Designing a minibinder against a C_GCAxxG_C_C family protein

The target was a C_GCAxxG_C_C family protein from Verrucomicrobiota, possibly a single domain of it. All structures and effects on binding described here were computed, not measured.

Target sequence: MNKVEMAVASFRKPYSCAQTVYAAFAPIDAQKLDLMQQNSGGRAPEGACGALYAAMCLVPQNAEQIKKEFAERAGDFRCTEIKRNHKTPCEDCVRIASELVNKYSK

Starting design, an 88-residue helical minibinder: GNSGVSKRELLRKALRALRRLQRVAAKNEKYENVALMFKMLVQYAAYKKRLDARALEREIRRIARAVERGASPEEIMRLVERMRELLQ

A model of the two together, with the target as the first chain:
């Protein structure tokens, strides 16, 4: 099963962007899902995309590289800039973040 | 009367059903998608503060019985989708 595809499928049904990336790759943890929700909707540090925030939490040892590659693919790392200036759909941001978790979890 | 199902008891039942489905999925890849979807919904139920606990318990019982009797992954997915509706 492709965890990337499951994260995308669960976005908005019912998960937030940060929650869905986290939940697809991590053990069950209600407190972590609450933290992911708090950091969704542009509320993550520096206004970062919630999906990116979740990926950085899942792979903290590669967080800076994940942020860099995410910004290259999505146009920016900040939620409002992605939506305003680059028009990358949120589903694609979830996909990009999830693929980066796969890439850097090795 | 009262008939509240505690969230703790609901989650215990959900986790038991999930473990059984995960064991099935370990032996038969056709169940991998539904096992992952059910895991994600159990995780969401653990997080969510307001739950229709009685309705969720009924759906979890239906999922558990379906797994025990060897229902198809498609049948189990239909039941899991009903659980998802309750959590939206």
């Amino acid at each position: 099963m492709n965890k990337v595809e499951m994260a995308v499928a669960s976005f908005r049904k019912p998960y937030s962007c940060a929650q869905t990336v986290y939940a697809a790759f991590a053990p069950i943890d209600a407190q972590k899902l609450d933290l992911m929700q708090q950091n969704s909707g542009g509320r993550a540090p520096e206004g970062a995309c919630g999906a990116l925030y979740a990926a950085m939490c899942l792979v903290p040892q590669n967080a800076e590289q994940i942020k860099k590659e995410f910004a290259e693919r999505a146009g920016d790392f900040r939620c409002t800039e992605i939506k305003r200036n680059h028009k990358t759909p949120c589903e694609d941001c979830v996909r990009i973040a999830s693929e980066l978790v796969n890439k850097y979890s090795k | 009367g009262n008939s509240g199902v505690s969230k703790r008891e609901l989650l215990r039942k959900a986790l038991r059903a999930l473990r059984r489905l995960q064991r099935v999925a370990a032996k038969n890849e056709k169940y991998e998608n539904v096992a992952l979807m059910f895991k994600m919904l159990v995780q969401y139920a653990a997080y969510k503060k307001r739950l229709d606990a009685r309705a969720l318990e009924r759906e979890i019982r239906r999922i558990a019985r379906a797994v025990e009797r060897g229902a198809s992954p498609e049948e189990i997915m239909r039941l899991v989708e009903r659980m998802r509706e309750l959590l939206q």

The binder lay against the target mainly along its second helix. Near one end, its Asn33, Leu36 and Met37 met the target's N-terminal residues. Lys39, Met40 and Gln43 followed, gathered around the target's Ala23, while Tyr44 and Tyr47 reached the target's Tyr15 and Gln19, respectively. From the fourth helix, Arg84 touched the target's Lys13. Each round made one substitution in the current lead, the best design up to that point.

1. The substitution p.Met40Phe replaced a methionine that lay against the target's Met6, Ser10, Tyr15, Ala23 and Ala24, with its backbone hydrogen-bonded to Tyr15. In the computational screen, it was predicted to weaken binding greatly, and it was dropped. The model could not place the variant reliably on the target. Methionine can bend to fit among its neighbours, whereas a broad, rigid ring probably could not.

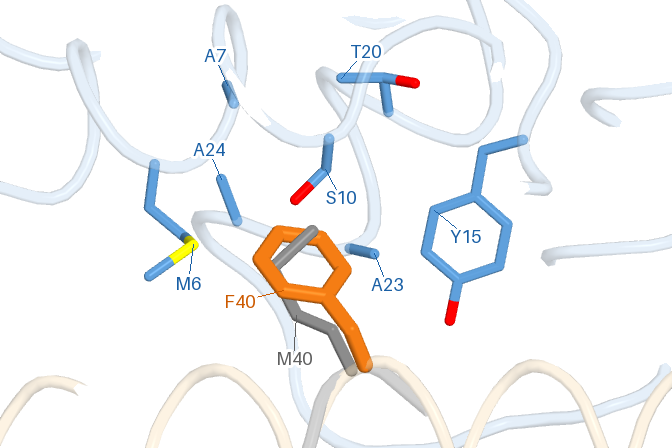
Close-up of p.Met40Phe, with the old side chain in gray, the new one in orange and target residues, including Met6, Tyr15 and Ala23, in blue. Each close-up shows one of several predicted models, with close polar atoms joined by dashes; the discussion ignores those that don't recur across predictions.

2. With p.Gln43Asn, a glutamine touching the target's Ala23, Ile28 and Leu33 was shortened by one carbon. For predicted binding, this was highly beneficial, and the variant became the current lead. Asn43 kept the contacts with Ile28 and Leu33, left Ala23 and gained a hydrogen bond to the backbone of the target's Asp29. The shorter amide seemed to have the right reach for that loop, enough to outweigh a lost hydrogen bond between the binder's Tyr47 and the target's Gln19.

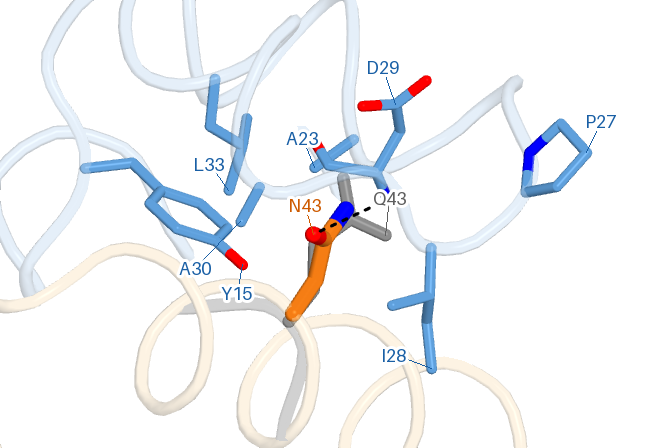
Close-up of p.Gln43Asn with the target's Ile28, Asp29 and Leu33.

3. Next, p.Asn43Phe put an aromatic ring in place of the amide that touched the target's Ile28 and Leu33 and bonded to Asp29. Under this substitution, modelled binding was far worse, so Asn43 stayed. No dependable binding arrangement emerged. Phenylalanine cannot make the side-chain hydrogen bond, and it was probably too bulky for a site where even glutamine did less well than asparagine.

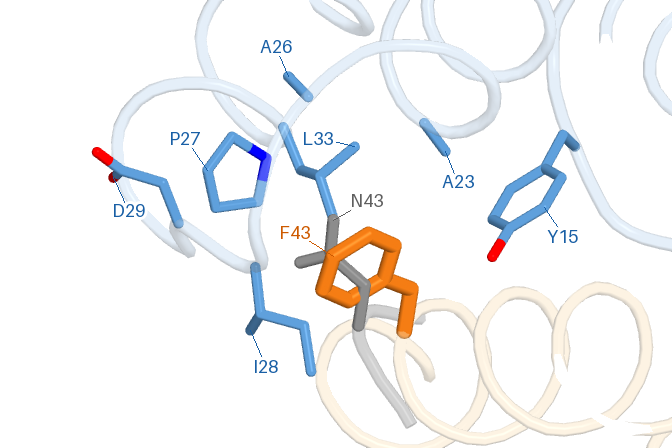
Close-up of p.Asn43Phe with the target's Ala23, Ile28, Asp29 and Leu33.

4. The substitution p.Val5Ile enlarged a residue in the binder's N-terminal loop that had no lasting contact with the target. The variant was no different from the current lead in predicted binding and was not kept. Ile5 also stayed off the target. A hydrogen bond from the binder's Asn33 to the backbone of the target's Met1 disappeared, apparently at little cost.

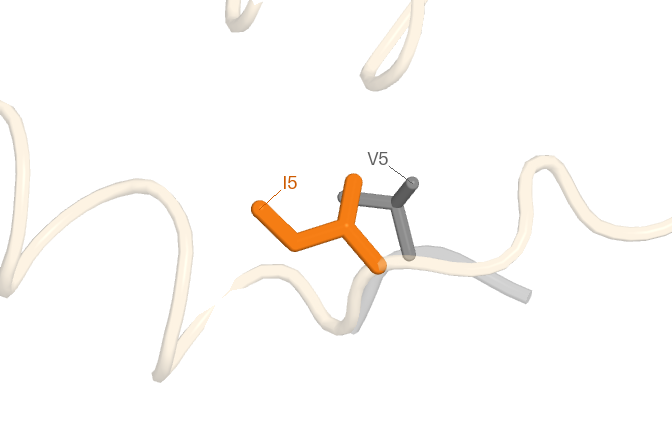
Close-up of p.Val5Ile, with no target residue near enough to be drawn.

5. In the same loop, p.Gly4Ser gave a small polar side chain to another position without a persistent target contact. It was predicted to leave binding essentially unchanged, and Gly4 remained. Serine found no partner on the target, again suggesting that this tail contributed little.

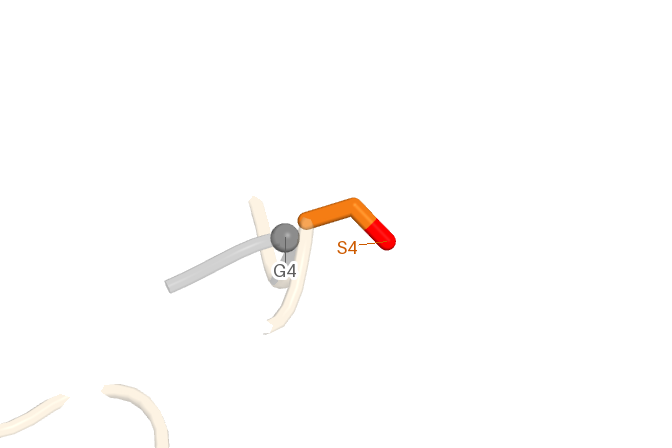
Close-up of p.Gly4Ser, with no target residue within drawing range.

6. Back on the second helix, p.Tyr44Leu replaced a residue that rested on the target's Pro14 and Tyr15 and hydrogen-bonded to Tyr15 through its backbone. This was very harmful to computed binding and was discarded. Leucine still touched both residues, but the hydrogen bond was gone, as was the contact between the binder's Tyr47 and the target's Gln19. Since leucine has the same backbone groups, these losses suggested that the aromatic ring had helped seat the helix.

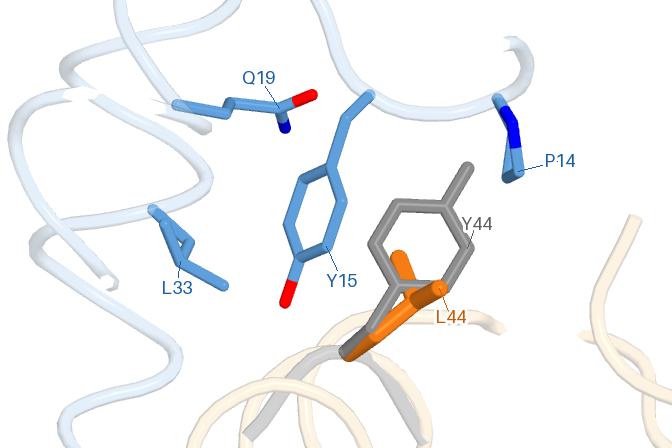
Close-up of p.Tyr44Leu with the target's Pro14, Tyr15 and Gln19.

7. The substitution p.Tyr44Val exchanged the same ring, lying on the target's Pro14 and Tyr15, for a short branched side chain. Predicted binding was much worse, and Tyr44 was retained. This time the model found no convincing complex. Valine offers less surface than leucine and is less at home in a helix. Together, the two rounds implied that hydrophobicity alone was not enough here.

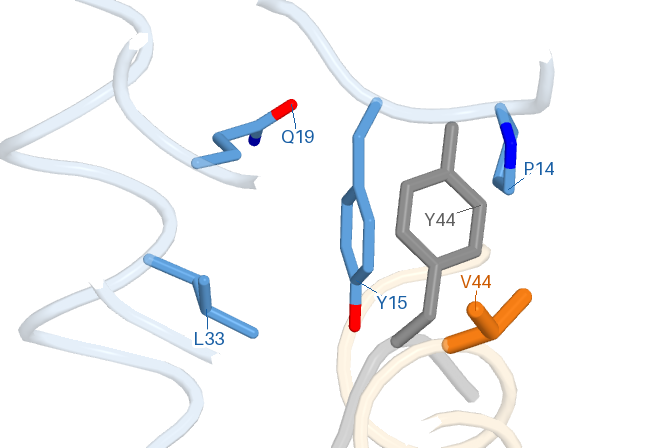
Close-up of p.Tyr44Val with the target's Pro14, Tyr15 and Leu33.

8. With p.Ala46Phe, a large ring replaced a second-helix alanine that only grazed the target's Ala30. The variant was expected to bind about as well as the current lead and was not adopted. Phe46 reached the target's Ile28, while the binder's Asn33 lost its hydrogen bond to the target's Met1 backbone. The position evidently had room, but an extra contact brought no net gain.

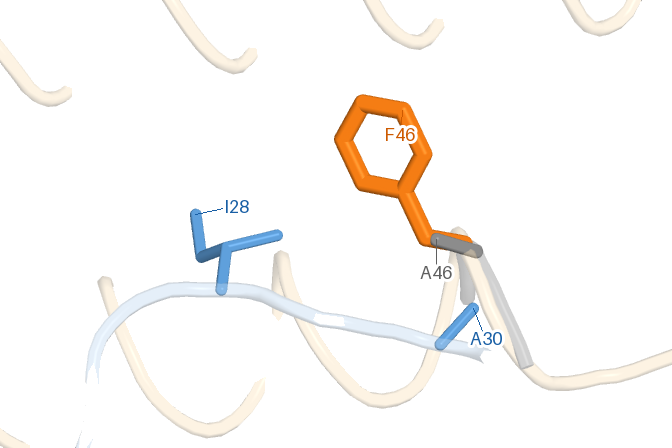
Close-up of p.Ala46Phe with the target's Ile28 and Ala30.

9. The substitution p.Lys39Arg changed a lysine that lay along the target's Ile28 and hydrogen-bonded to the backbone of Ala23 and Ala26. It was predicted to strengthen binding, and the variant became the current lead, with Asn43 carried along. Arg39 preserved those interactions and added a hydrogen bond to the backbone of the target's Ala24. Where a helix gives way to a loop, as the target's did here, backbone carbonyls are often left exposed. Arginine's several hydrogen-bond donors probably served this cluster better than lysine's single amino group.

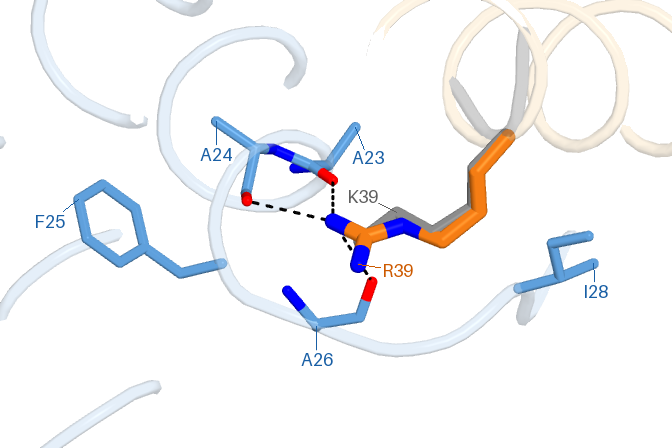
Close-up of p.Lys39Arg with the target's Ala23, Ala24, Ala26 and Ile28.

10. On the fourth helix, p.Leu87Phe enlarged a leucine that just brushed the target's Pro14. For modelled binding, this was severely harmful, and Leu87 stayed. Phe87 made fuller contact with Pro14, so the contacts did not explain the loss. One possibility was that the ring crowded the binder's own Tyr44, which used the same proline.

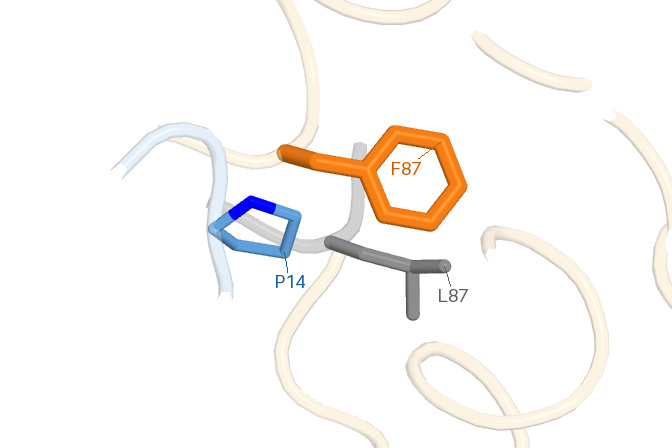
Close-up of p.Leu87Phe with the target's Pro14.

11. The substitution p.Arg8Glu reversed the charge of a first-helix residue that had no stable contact with the target. Under it, computed binding was worse, and Arg8 was kept. Glu8 made no stable contact either. Longer-range electrostatics or an effect on the binder's fold might have been responsible, but the interface offered no explanation.

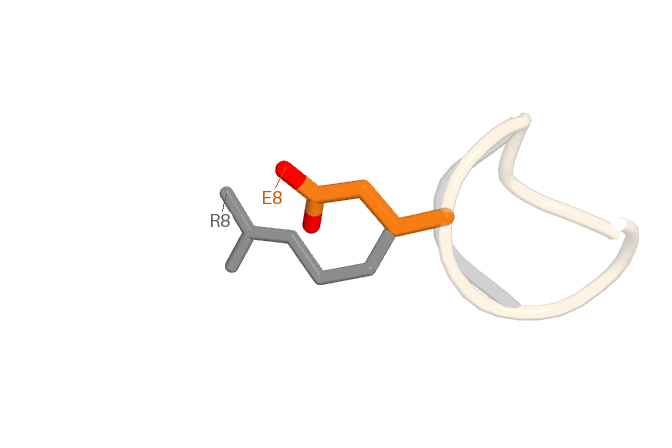
Close-up of p.Arg8Glu, with no target residue close enough to appear.

12. Further along that helix, p.Lys27Glu reversed another positive charge lacking a regular target partner. The variant was much like the current lead in predicted binding and was set aside. Glu27 stayed clear of the target, although the binder's Tyr47 lost touch with the target's Gln37. The contrast with the previous round argued against a simple rule about overall charge.

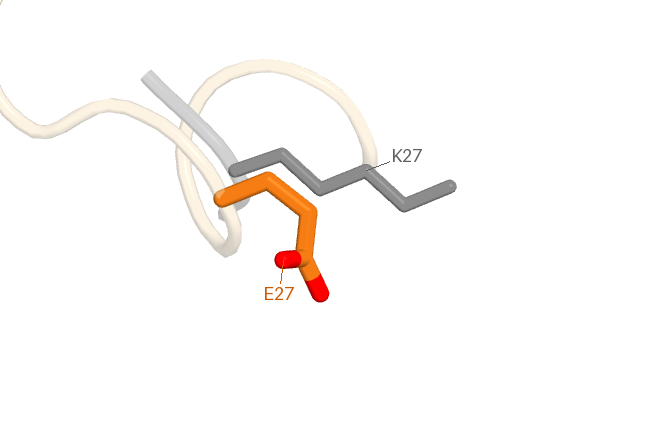
Close-up of p.Lys27Glu, with no target residue near enough to be shown.

13. The substitution p.Met40Phe was tried again, now alongside Arg39 and Asn43. In this lead, the methionine touched the target's Met6, Tyr15, Ala23 and Ala24 and still bonded to Tyr15 through its backbone. The substitution was predicted to weaken binding sharply and was dropped. Once more, no reliable complex formed in the model, suggesting that the changed neighbours had made no room for a ring.

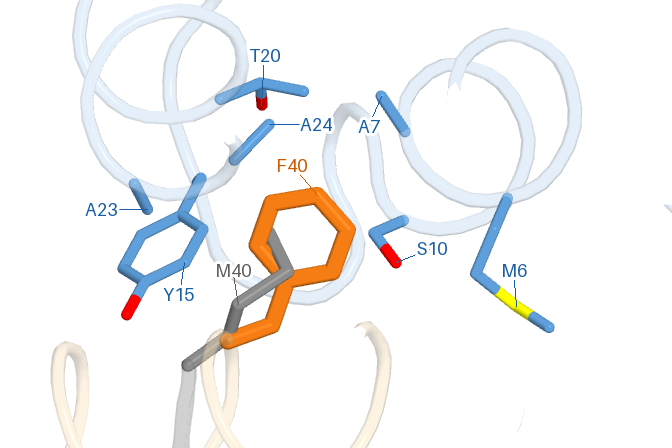
Close-up of p.Met40Phe with the target's Met6, Tyr15, Ala23 and Ala24.

14. With p.Tyr47Trp, a larger aromatic replaced the second-helix tyrosine spanning the target's Gln19, Ala30, Leu33, Asp34 and Gln37. For predicted binding, this was inconsequential, and Tyr47 remained. Trp47 covered the same residues and added a hydrogen bond to Asp34. Either ring seemed to fill this patch, and the new bond may only have replaced bonds to water.

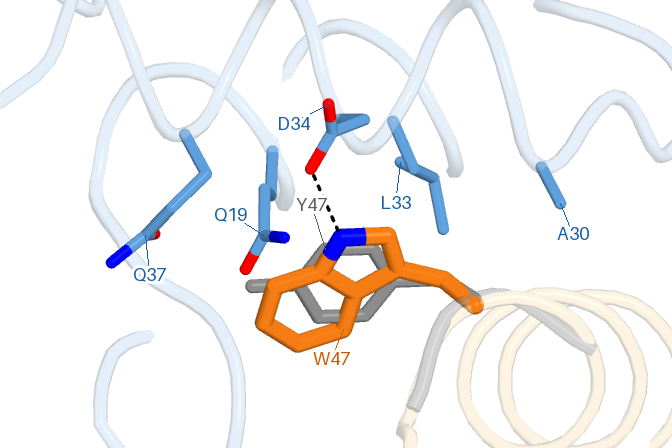
Close-up of p.Tyr47Trp with the target's Gln19, Leu33, Asp34 and Gln37.

15. The substitution p.Arg39Pro removed the side chain that touched the target's Ile28 and bonded to the backbone of Ala23, Ala24 and Ala26. Modelled binding was far worse under it, so Arg39 was retained. The variant had no trustworthy placement on the target. Proline donates no hydrogen bonds and tends to kink helices, so it probably both removed an anchor and distorted the main binding helix.

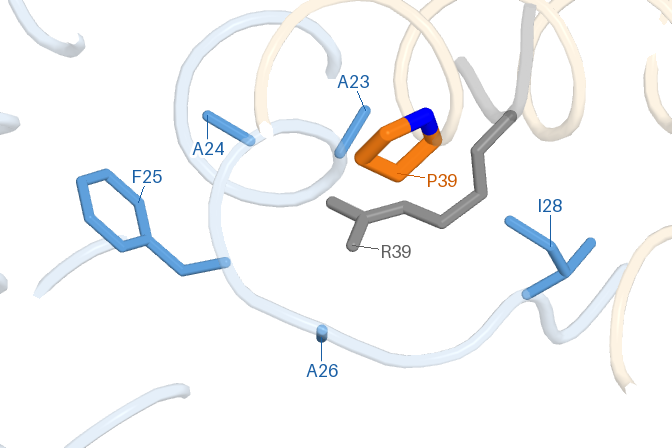
Close-up of p.Arg39Pro with the target's Ala23, Ala24, Ala26 and Ile28.

16. With p.Tyr47Ser, a small polar side chain replaced the ring covering the target's Gln19, Ala30, Leu33, Asp34 and Gln37. The variant was predicted to be a much weaker binder than the current lead and was discarded. The model could not settle on a complex. Given that tryptophan was tolerated, the broad ring probably mattered more than the hydroxyl group shared by serine and tyrosine.

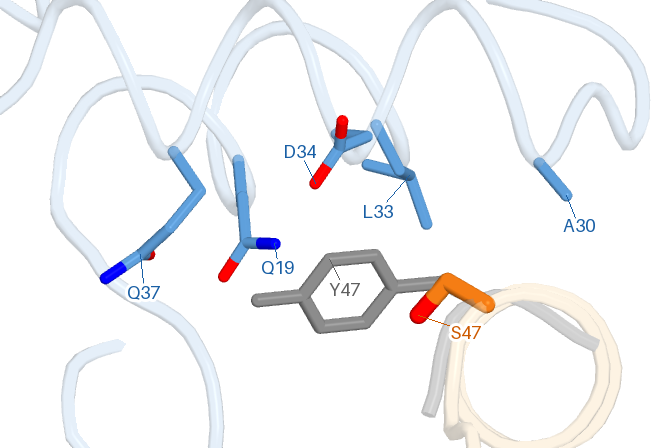
Close-up of p.Tyr47Ser with the target's Gln19, Ala30, Leu33 and Asp34.

The best design overall was the lead from round 9, carrying p.Lys39Arg+p.Gln43Asn. It was predicted to bind far better than the starting design, and its interface was modelled with confidence.

Final design: GNSGVSKRELLRKALRALRRLQRVAAKNEKYENVALMFRMLVNYAAYKKRLDARALEREIRRIARAVERGASPEEIMRLVERMRELLQ

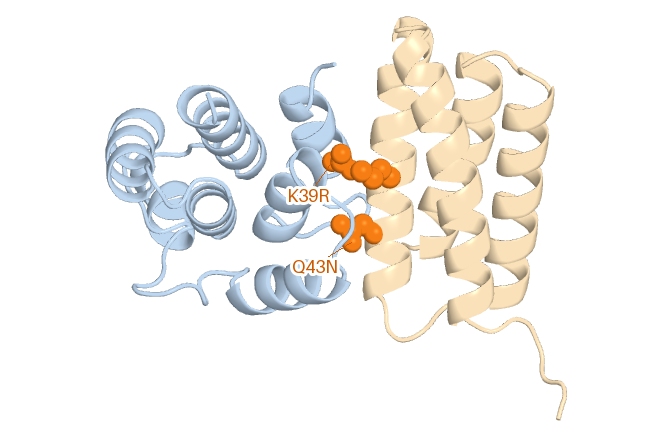
The whole final complex, with the target in pale blue, the binder in pale orange and the side chains that differ from the start as orange spheres.

Against this target, the predictions favored an unbroken helix with the interface carried by binder positions 39, 40, 43, 44 and 47. Both gains came with new hydrogen bonds to the target's backbone, from arginine at 39 to Ala23, Ala24 and Ala26, and from a short amide at 43 to Asp29. Around these, the predictions favored flexible methionine at 40 between the target's Met6, Tyr15 and Ala23, tyrosine at 44 on Pro14 and Tyr15, and a large aromatic, tyrosine or tryptophan, at 47 over Leu33 and its neighbours. They counted against phenylalanine at 40, 43 or 87, proline at 39, the smaller side chains tried at 44 and 47, and, for unclear reasons, glutamate at 8. Simply adding a contact, as at 46 or 87, was not enough to improve predicted binding.